Designing an antibody against a bacterial Fido domain-containing protein

How can an antibody cover oily side chains when charged ones lie right beside them? This largely helical site on a bacterial Fido domain-containing protein mixes isoleucine, leucine, valine and tryptophan with several acids and a lysine. Burying nonpolar surface is generally favorable, but stripping water from a charge has a cost.

Target sequence: MNWITIEELILIHEWVIKETGGVHGITNPGGLESALTRPFTTFKGQGLFPDLWSKVAALIHSLVSFHPFADGNKRTALVAADVWSVAFLQGQKGACPL

Starting antibody Fv: VH: QVQLVQSGAEVKKPGSSVKVSCKASGYTFKFYHTHWVRQAPGQGLEWIGYIDPYNGKTEYNQNFKDKATITADESTNTAYMELSSLRSEDTAFYFCARLTGRSAYWGQGTTVTVSS VL: DIQLTQSPSSLSASVGDRVTMSCKSSQSVYSSKLRIDLLAWYQQKPGKAPKLLIYWGSDLQSGVPSRFSGSGSGTDFTLTISSLQPEDIATYYCHQSYRGYTFGGGTKLEIK

Folding the sequences together gives this model.
Amino acid sequence: MNWITIEELILIHEWVIKETGGVHGITNPGGLESALTRPFTTFKGQGLFPDLWSKVAALIHSLVSFHPFADGNKRTALVAADVWSVAFLQGQKGACPL
Amino acid sequence: QVQLVQSGAEVKKPGSSVKVSCKASGYTFKFYHTHWVRQAPGQGLEWIGYIDPYNGKTEYNQNFKDKATITADESTNTAYMELSSLRSEDTAFYFCARLTGRSAYWGQGTTVTVSS
Amino acid sequence: DIQLTQSPSSLSASVGDRVTMSCKSSQSVYSSKLRIDLLAWYQQKPGKAPKLLIYWGSDLQSGVPSRFSGSGSGTDFTLTISSLQPEDIATYYCHQSYRGYTFGGGTKLEIK
């Protein structure tokens, strides 16, 4: 499964800050890692976020709630959710470059 | 301060192998790919491959798939590149680098010399 | 694989001259989602690591003199030095990260 990576998410954040202003930087590295892994969390052998849209919602919620970046967490969450949704769908048929 | 520090110069005989290290500091190592780049004497830059230290995933330039092996040790923030079956044309300057988005950080380079 | 072709391969100019050099990509390196070109320019002096000058086609890296600029999009890119300085003697490489990672062959810049 082609999942958006931590490095790709950092690239998206750098782009968001460049385009819309704010402060660059990662202030909560553990929160950043958790935001990318949480959509694939399982409980009793079952995924807690079984479909694409629940995974996207979990990603958005985690980026907003955990505040992994100094600034632009909500803006980054929205861009990442859009990019990740396309990459995930195309990963079942082929990779989508950013 | 982001820094990549590479191991020292190597002189090797044809048919042997060499392992170059690249120690990272000043950033969260597992969040970024570490790239390796070759520069033969008087020649341009040639991308070899990268490792993602978070999951161990590697990608290679097709020309190096049977030549280079890239690994990482997350506990020491160190990436490694091993070159096997060395030939005289493997004589080059080898760099590690972090090449993400709007920034780039390069190691100081390691000379590998292959001679009889 | 995306190939990058730089021209000219070498170039000689006087201090104060406006200098341009070209990088042409075999495929577009433009990301429509982020509306950026994943194309960078590096400066390299002999025995040194490359130094990033321009990222995303046209954005100037922090600490790089404003006489450097990048332009173009998609497949055709230009690096410009508006007023050449003695310290600008180097080889210049373009680099793409859209699909894989590729360096151009370089443009060697010398001062007359």

The prefixes H: and L: mark the antibody's heavy and light chains, and target residues have no prefix. Numbering is sequential along each chain. Every structure and change in binding here is a computed prediction, and none is measured. Each candidate is compared with the parent sequence, the best design up to that point.

1. Q: What happens on changing H:His33 to Tyr, H:Thr100 to Leu and L:Ser31 to His? A: The candidate outperforms the start in silico and becomes the parent sequence. In CDR-H3, H:Leu100 trades threonine's hydrogen bond to Glu7 for contact with Glu7, Ile10 and Leu11. H:Tyr33 keeps a backbone hydrogen bond to Glu7 but loses the side-chain one. L:His31 lies against Pro97 and Leu98, bonding to the backbone of the former instead of the latter, and L:Lys33 gains a salt bridge to Asp82. Added nonpolar contact plausibly outweighs the lost hydrogen bonds, though no substitution can take sole credit.

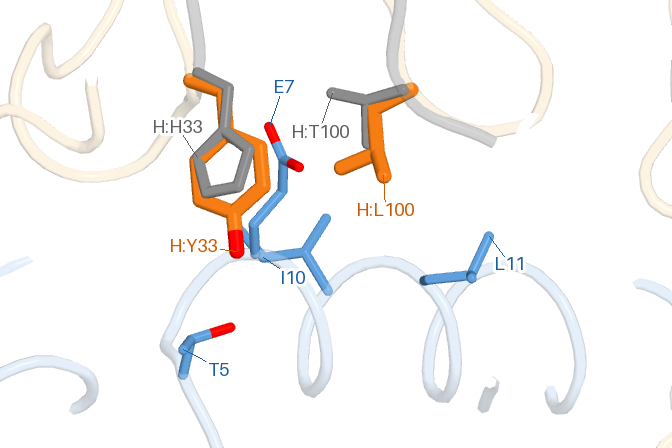
H:Thr100 to Leu and H:His33 to Tyr, with old side chains gray, new ones orange, and target Thr5, Glu7, Ile10 and Leu11 blue. In every panel, a dashed line is a polar contact in that particular model; the text counts only contacts that most of the models share.

2. Q: How do H:Leu100 to Arg, L:Asp59 to Thr and L:Tyr98 to Ile fare? A: Together they underperform in silico. H:Arg100 keeps contact with Leu11 but leaves Glu7 and Ile10. L:Thr59 still touches Lys18 but cannot form aspartate's salt bridge, and L:Ile98 gives up tyrosine's contact with Pro97. Both poorer nonpolar coverage and the missing charge pair may contribute.

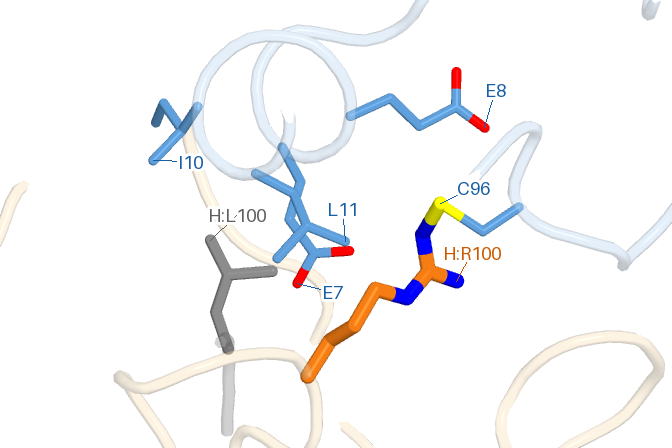
H:Leu100 to Arg near target Glu7, Glu8, Ile10, Leu11 and Cys96.

3. Q: What about L:Lys33 to Arg with L:Tyr55 to Trp? A: This pair outperforms the parent sequence in silico, and both substitutions are carried forward. L:Arg33, in CDR-L1, preserves the Asp82 salt bridge and Val86 contact. The framework residue L:Trp55 rests against Lys18, where tyrosine has no stable contact, perhaps because the larger ring reaches lysine's hydrocarbon stem. Elsewhere, H:Tyr33 gains a hydrogen bond to Thr5, L:Leu34 meets Val83, and H:Arg102 exchanges a backbone hydrogen bond to Glu14 for a salt bridge. Either substitution, or both, could be responsible.

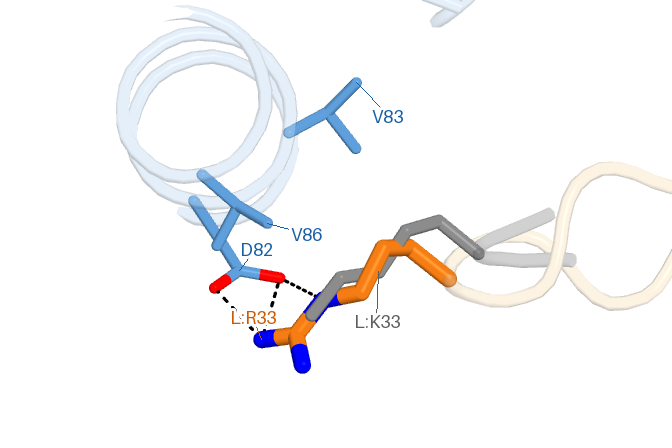
L:Lys33 to Arg beside target Asp82, Val83 and Val86.

4. Q: What follows from H:Phe31 to Ile, H:Tyr33 to Asn and L:His31 to Tyr? A: The candidate underperforms by a wide margin in silico. In CDR-H1, H:Phe31 covers a hydrophobic patch of Ile6, Ile10, Ile26, Pro29 and Leu32, while isoleucine misses Ile26, Pro29 and Leu32. The H:Asn33 side chain bonds to Glu7 in place of Thr5, and L:Tyr31 loses the bond that histidine makes to the Leu98 backbone in this parent sequence. An underfilled patch is a likely contributor.

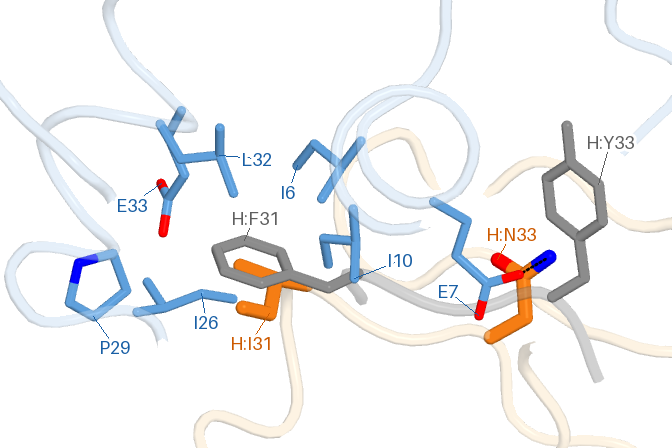
H:Phe31 to Ile and H:Tyr33 to Asn among target Ile6, Glu7, Ile10, Ile26, Pro29, Leu32 and Glu33.

5. Q: And L:Ile36 to Met with L:Tyr101 to Glu? A: In silico, it underperforms heavily. In the parent sequence, L:Ile36 leans on Trp15 and L:Tyr101 only grazes Glu7. The candidate cannot be placed reliably on the target, so its contacts are unknown. Repulsion between the new glutamate and Glu7 is one possibility.

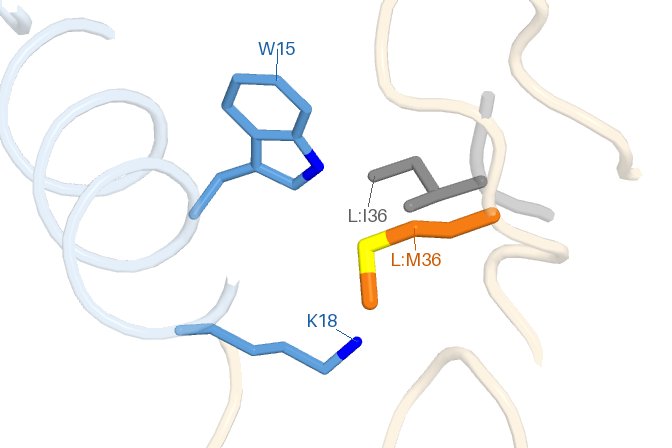
L:Ile36 to Met, with target Trp15 and Lys18.

6. Q: What is the effect of H:Asp52 to Ser and L:Ser97 to Asn? A: The result underperforms in silico. H:Ser52 loses a faint contact with Thr5, and L:Asn97 merely brushes Cys96 and Pro97. These marginal contacts explain little, although H:Tyr33 also loses its hydrogen bond to Thr5, suggesting an indirect effect.

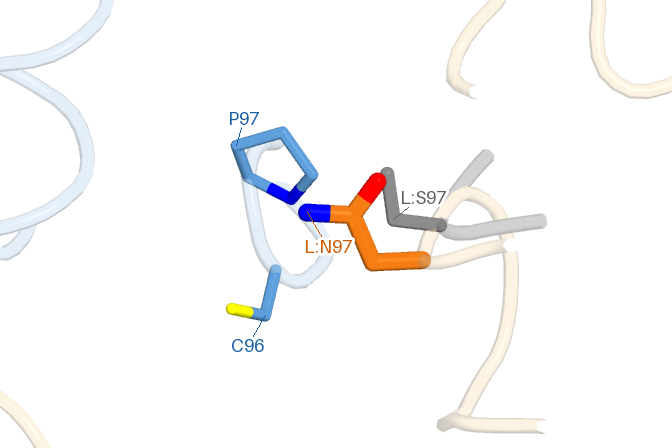
L:Ser97 to Asn next to target Cys96 and Pro97.

7. Q: How does L:His31 to Ser combine with L:Asp59 to Thr? A: The combination greatly underperforms in silico. L:Ser31 scarcely reaches Leu98 and lacks histidine's hydrogen bond there, while L:Thr59, in CDR-L2, forfeits the Lys18 salt bridge. The H:Tyr33 bond to Thr5 and the L:Leu34 contact with Val83 also disappear. Loosening separate light-chain attachments at once may explain the drop.

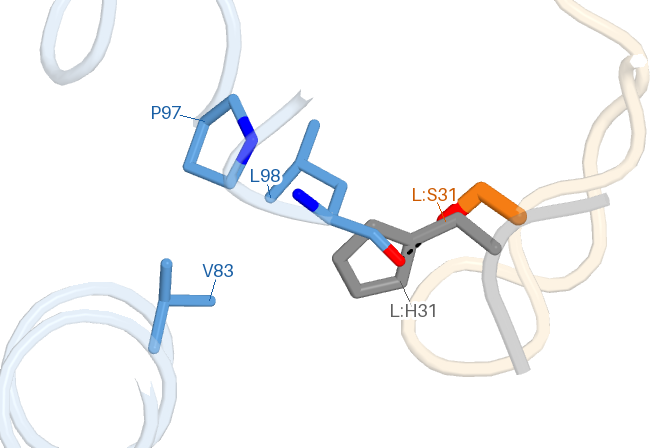
L:His31 to Ser near target Val83, Pro97 and Leu98.

8. Q: What comes of H:Phe31 to Trp and H:Leu100 to Val? A: This candidate underperforms severely in silico. The original residues both touch Ile10 and its hydrophobic neighbors, and no dependable complex emerges with the replacements. Both remain nonpolar, so shape may matter: tryptophan could be too bulky, or valine too short.

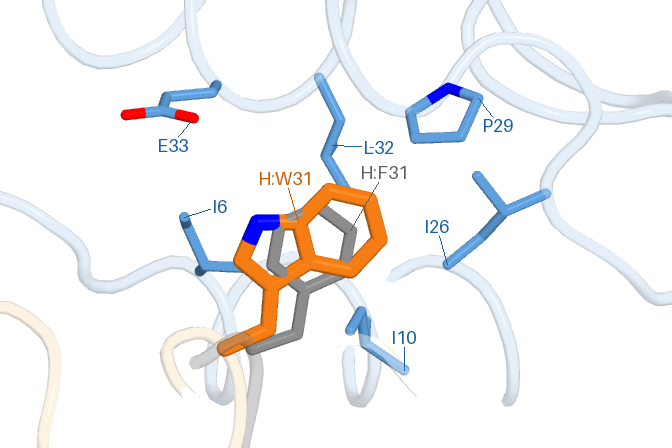
H:Phe31 to Trp, with target Ile6, Ile10, Ile26, Pro29, Leu32 and Glu33.

9. Q: What about H:Lys30 to Glu, H:Asp52 to Tyr and H:Leu100 to Ile? A: They underperform by a large margin in silico. The bound arrangement is uncertain, leaving only chemical inference. Glutamate puts a like charge where H:Lys30 pairs with Glu33, tyrosine adds bulk near Thr5, and isoleucine branches closer to the backbone than the leucine fitted against Ile10 and Leu11.

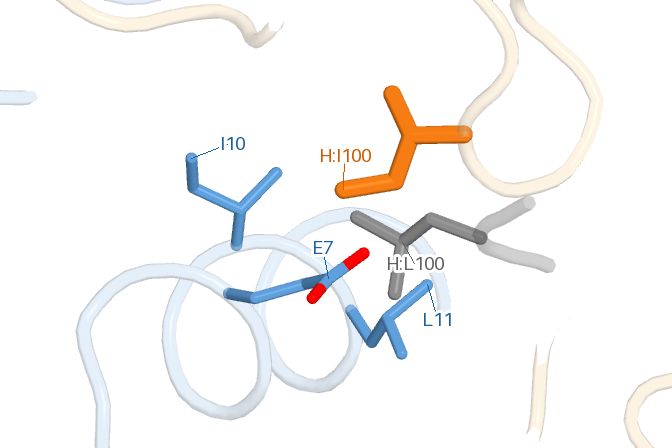
H:Leu100 to Ile, with target Glu7, Ile10 and Leu11.

10. Q: How do H:Leu100 to Asn, H:Arg102 to Gln and L:Arg33 to Gly fare? A: In silico, the trio greatly underperforms. H:Asn100 only skims Glu7 and Leu11. H:Gln102 touches Glu14 but loses the salt bridge and the hydrogen bond to His24, and L:Gly33 lets go of Asp82 and Val86. The antibody shifts on the target, plausibly because nonpolar and charged anchors vanish together.

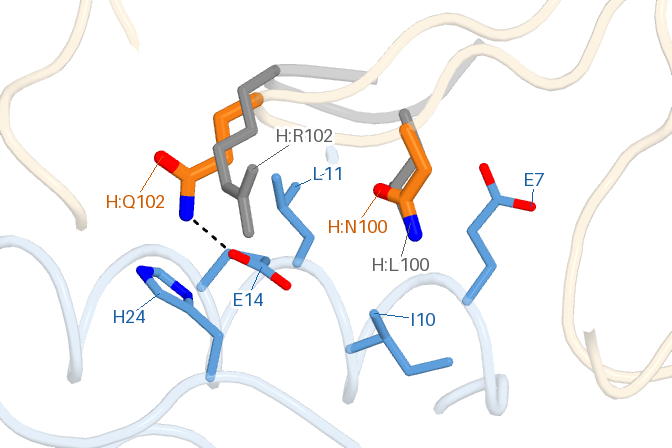
H:Leu100 to Asn and H:Arg102 to Gln beside target Glu7, Ile10, Leu11, Glu14 and His24.

11. Q: What happens with H:Lys30 to Ser and L:Arg33 to Gly? A: The pair underperforms in silico. Neither small residue holds a lasting contact, so the salt bridges to Glu33 and Asp82 are gone, along with the Val86 contact. Candidate 10 shares the glycine and falls further, suggesting that its CDR-H3 substitutions carry a cost of their own.

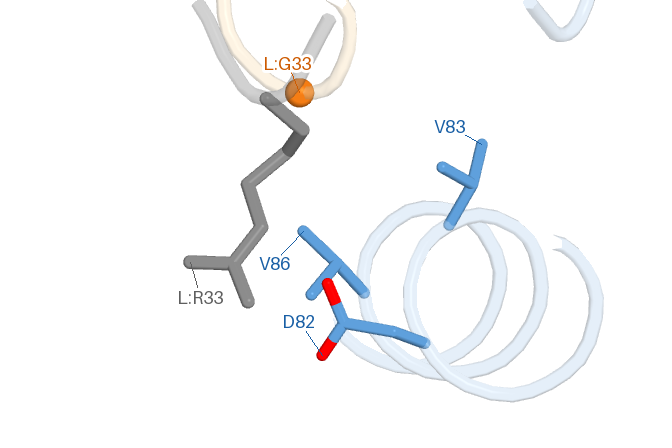
L:Arg33 to Gly near target Asp82, Val83 and Val86.

12. Q: And H:Arg102 to Tyr, L:Trp55 to Tyr and L:Tyr98 to Phe? A: This set underperforms heavily in silico. H:Tyr102 contacts Glu14 and His24 and hydrogen-bonds with Glu14, but cannot offer it a positive charge. L:Tyr55 hardly reaches Lys18, L:Phe98 has no stable partner, and the bonds to Thr5 and Leu98 are lost elsewhere. The new hydrogen bonds apparently do not cover these losses.

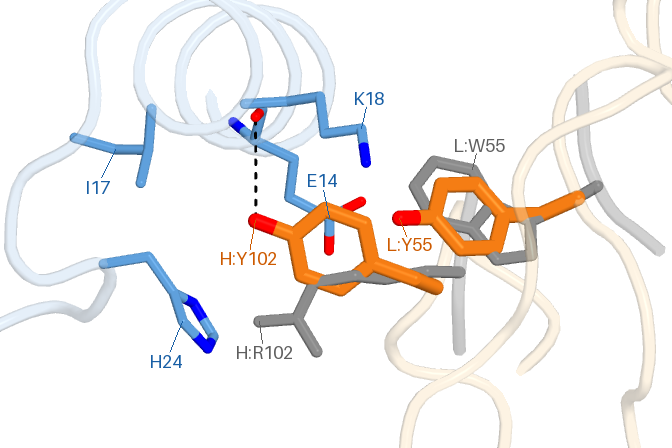
H:Arg102 to Tyr and L:Trp55 to Tyr among target Glu14, Ile17, Lys18 and His24.

13. Q: What follows from H:Tyr32 to Gln, H:Arg102 to Ser and L:Arg33 to Lys? A: The candidate underperforms severely in silico. Its position on the target is unresolved, but it lacks the ring that meets Ile10 and the arginine that engages Glu14 and His24. Lysine at L:33 pairs with Asp82 in candidate 1, so the heavy-chain substitutions seem likelier causes.

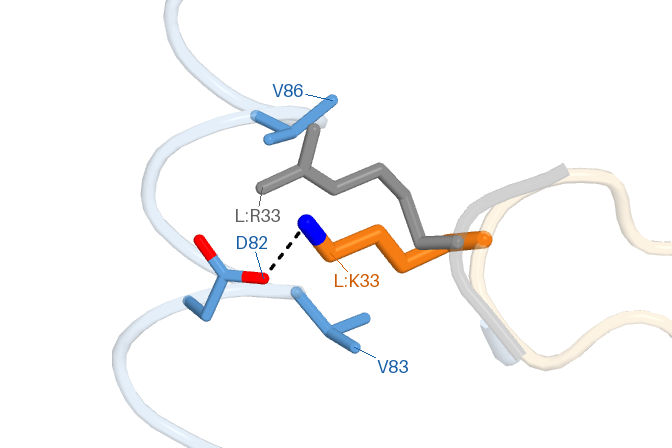
L:Arg33 to Lys, with target Asp82, Val83 and Val86.

14. Q: What is the effect of H:Arg102 to His, L:Tyr98 to Phe and L:Tyr101 to Asn? A: Together they underperform by a wide margin in silico. H:His102 stays against Glu14 and His24, but a hydrogen bond replaces the Glu14 salt bridge and the His24 bond is lost. In CDR-L3, L:Phe98 gains a backbone hydrogen bond with Cys96, while L:Asn101 has no lasting contact. Histidine is shorter than arginine and usually neutral, which may suit Glu14 less well.

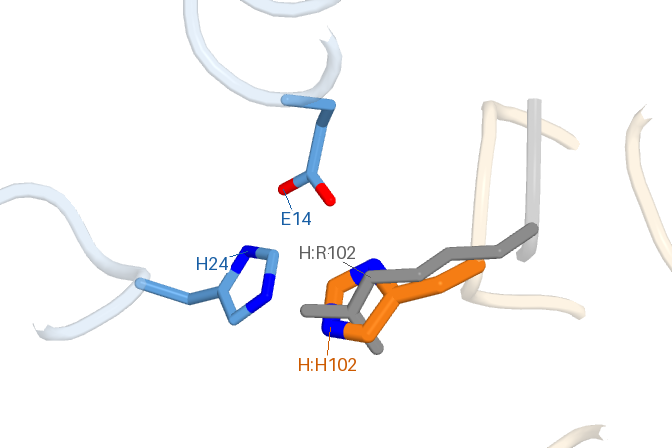
H:Arg102 to His beside target Glu14 and His24.

15. Q: How does H:Leu99 to Met combine with L:Ile36 to Phe? A: The combination underperforms in silico. H:Met99 loses a glancing contact with Glu7, and L:Phe36 sits against Trp15 as isoleucine does. The contacts offer no clear explanation.

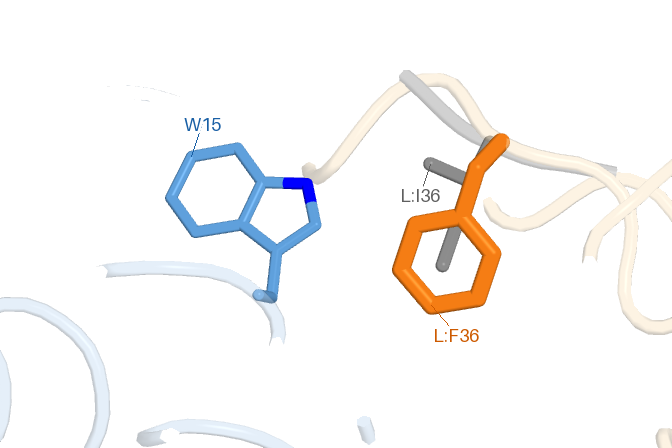
L:Ile36 to Phe next to target Trp15.

16. Q: What comes of H:Leu100 to Tyr and H:Arg102 to His? A: In silico, this pair greatly underperforms. No trustworthy binding geometry is found. Tyrosine may crowd the space leucine occupies by Glu7, Ile10 and Leu11, while histidine probably weakens charge pairing with Glu14.

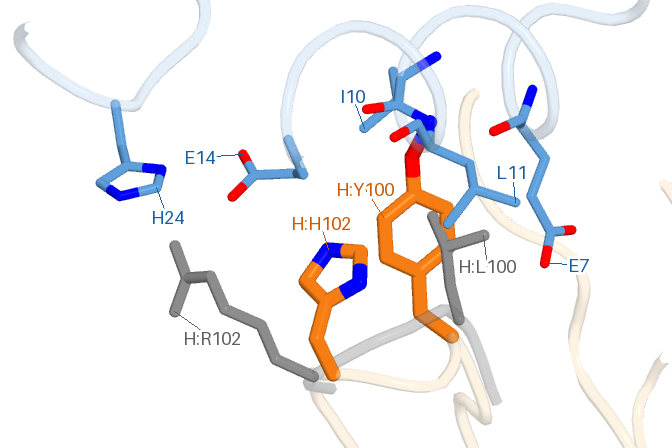
H:Leu100 to Tyr and H:Arg102 to His, with target Glu7, Ile10, Leu11, Glu14 and His24.

17. Q: What about H:Phe31 to Met, H:Leu100 to Trp and L:Leu38 to Phe? A: The result underperforms severely in silico. The modelled complex is too uncertain to supply contacts. Methionine removes the ring from the patch around Ile26, and tryptophan may be too large beside Leu11. L:Leu38 has no regular target contact, so any effect there could be indirect.

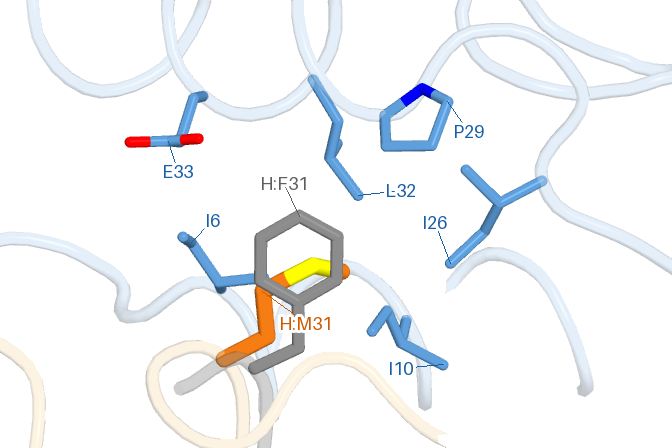
H:Phe31 to Met, laid onto the parent sequence's pose, with target Ile6, Ile10, Ile26, Pro29, Leu32 and Glu33.

18. Q: How do H:Phe31 to Trp, H:Tyr33 to Leu and L:Tyr98 to Thr fare? A: They underperform heavily in silico. H:Trp31 touches Ile6, Pro29 and Glu33 but misses Ile10, Ile26 and Leu32. H:Leu33 lacks the bond to Thr5, and L:Thr98 has no stable partner. The antibody moves, gaining a salt bridge from L:Arg33 to Glu8 but losing that from H:Arg102 to Glu14. As in candidate 8, the larger ring may fit the patch poorly.

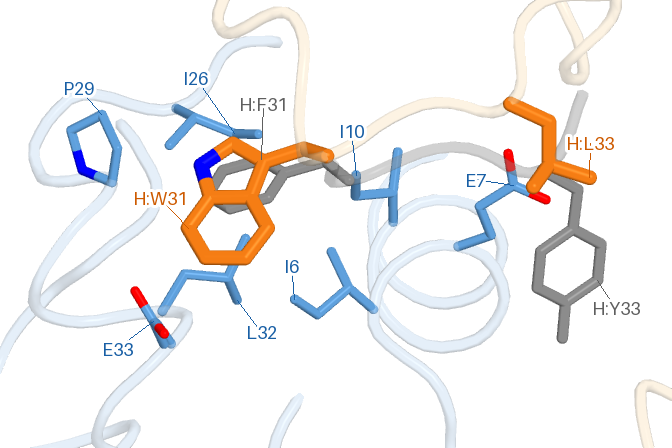
H:Phe31 to Trp and H:Tyr33 to Leu among target Ile6, Glu7, Ile10, Ile26, Pro29, Leu32 and Glu33.

The best design is candidate 3, which carries H:His33 to Tyr, H:Thr100 to Leu, L:Ser31 to His, L:Lys33 to Arg and L:Tyr55 to Trp. It far outperforms the start in silico, and its interface is predicted with confidence.

Final sequence: VH: QVQLVQSGAEVKKPGSSVKVSCKASGYTFKFYYTHWVRQAPGQGLEWIGYIDPYNGKTEYNQNFKDKATITADESTNTAYMELSSLRSEDTAFYFCARLLGRSAYWGQGTTVTVSS VL: DIQLTQSPSSLSASVGDRVTMSCKSSQSVYHSRLRIDLLAWYQQKPGKAPKLLIWWGSDLQSGVPSRFSGSGSGTDFTLTISSLQPEDIATYYCHQSYRGYTFGGGTKLEIK

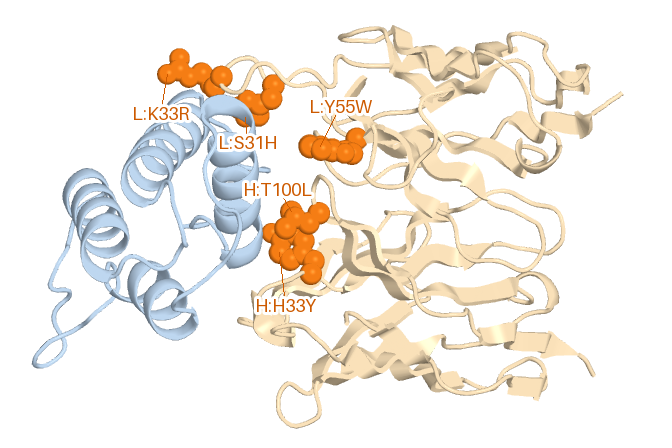
The final complex, with the target pale blue, the antibody pale orange, and side chains that differ from the start as orange spheres.

What does this target want from a binder? The predictions favor closely fitted nonpolar side chains: phenylalanine at H:31 over Ile6, Ile10, Ile26, Pro29 and Leu32, and leucine at H:100 against Ile10 and Leu11. H:Tyr32 and H:Tyr54 extend that coverage, while L:Leu34, L:Ile36 and L:Trp56 surround Trp15.

They also favor complementary charges: H:Lys30 for Glu33, H:Arg102 for Glu14, L:Arg33 for Asp82, and L:Asp59 for Lys18, with L:Trp55 alongside. Polar rings at H:Tyr33 and L:His31 combine surface contact with hydrogen bonds to Thr5 and the Leu98 backbone.

The predictions disfavor removing those charge pairs or assuming that any hydrophobic residue will do. Every candidate replacing H:Phe31 or H:Arg102 greatly underperforms in silico, and none replacing H:Leu100 matches its parent sequence. Because the substitutions always come in groups, these preferences are inferences from recurring patterns.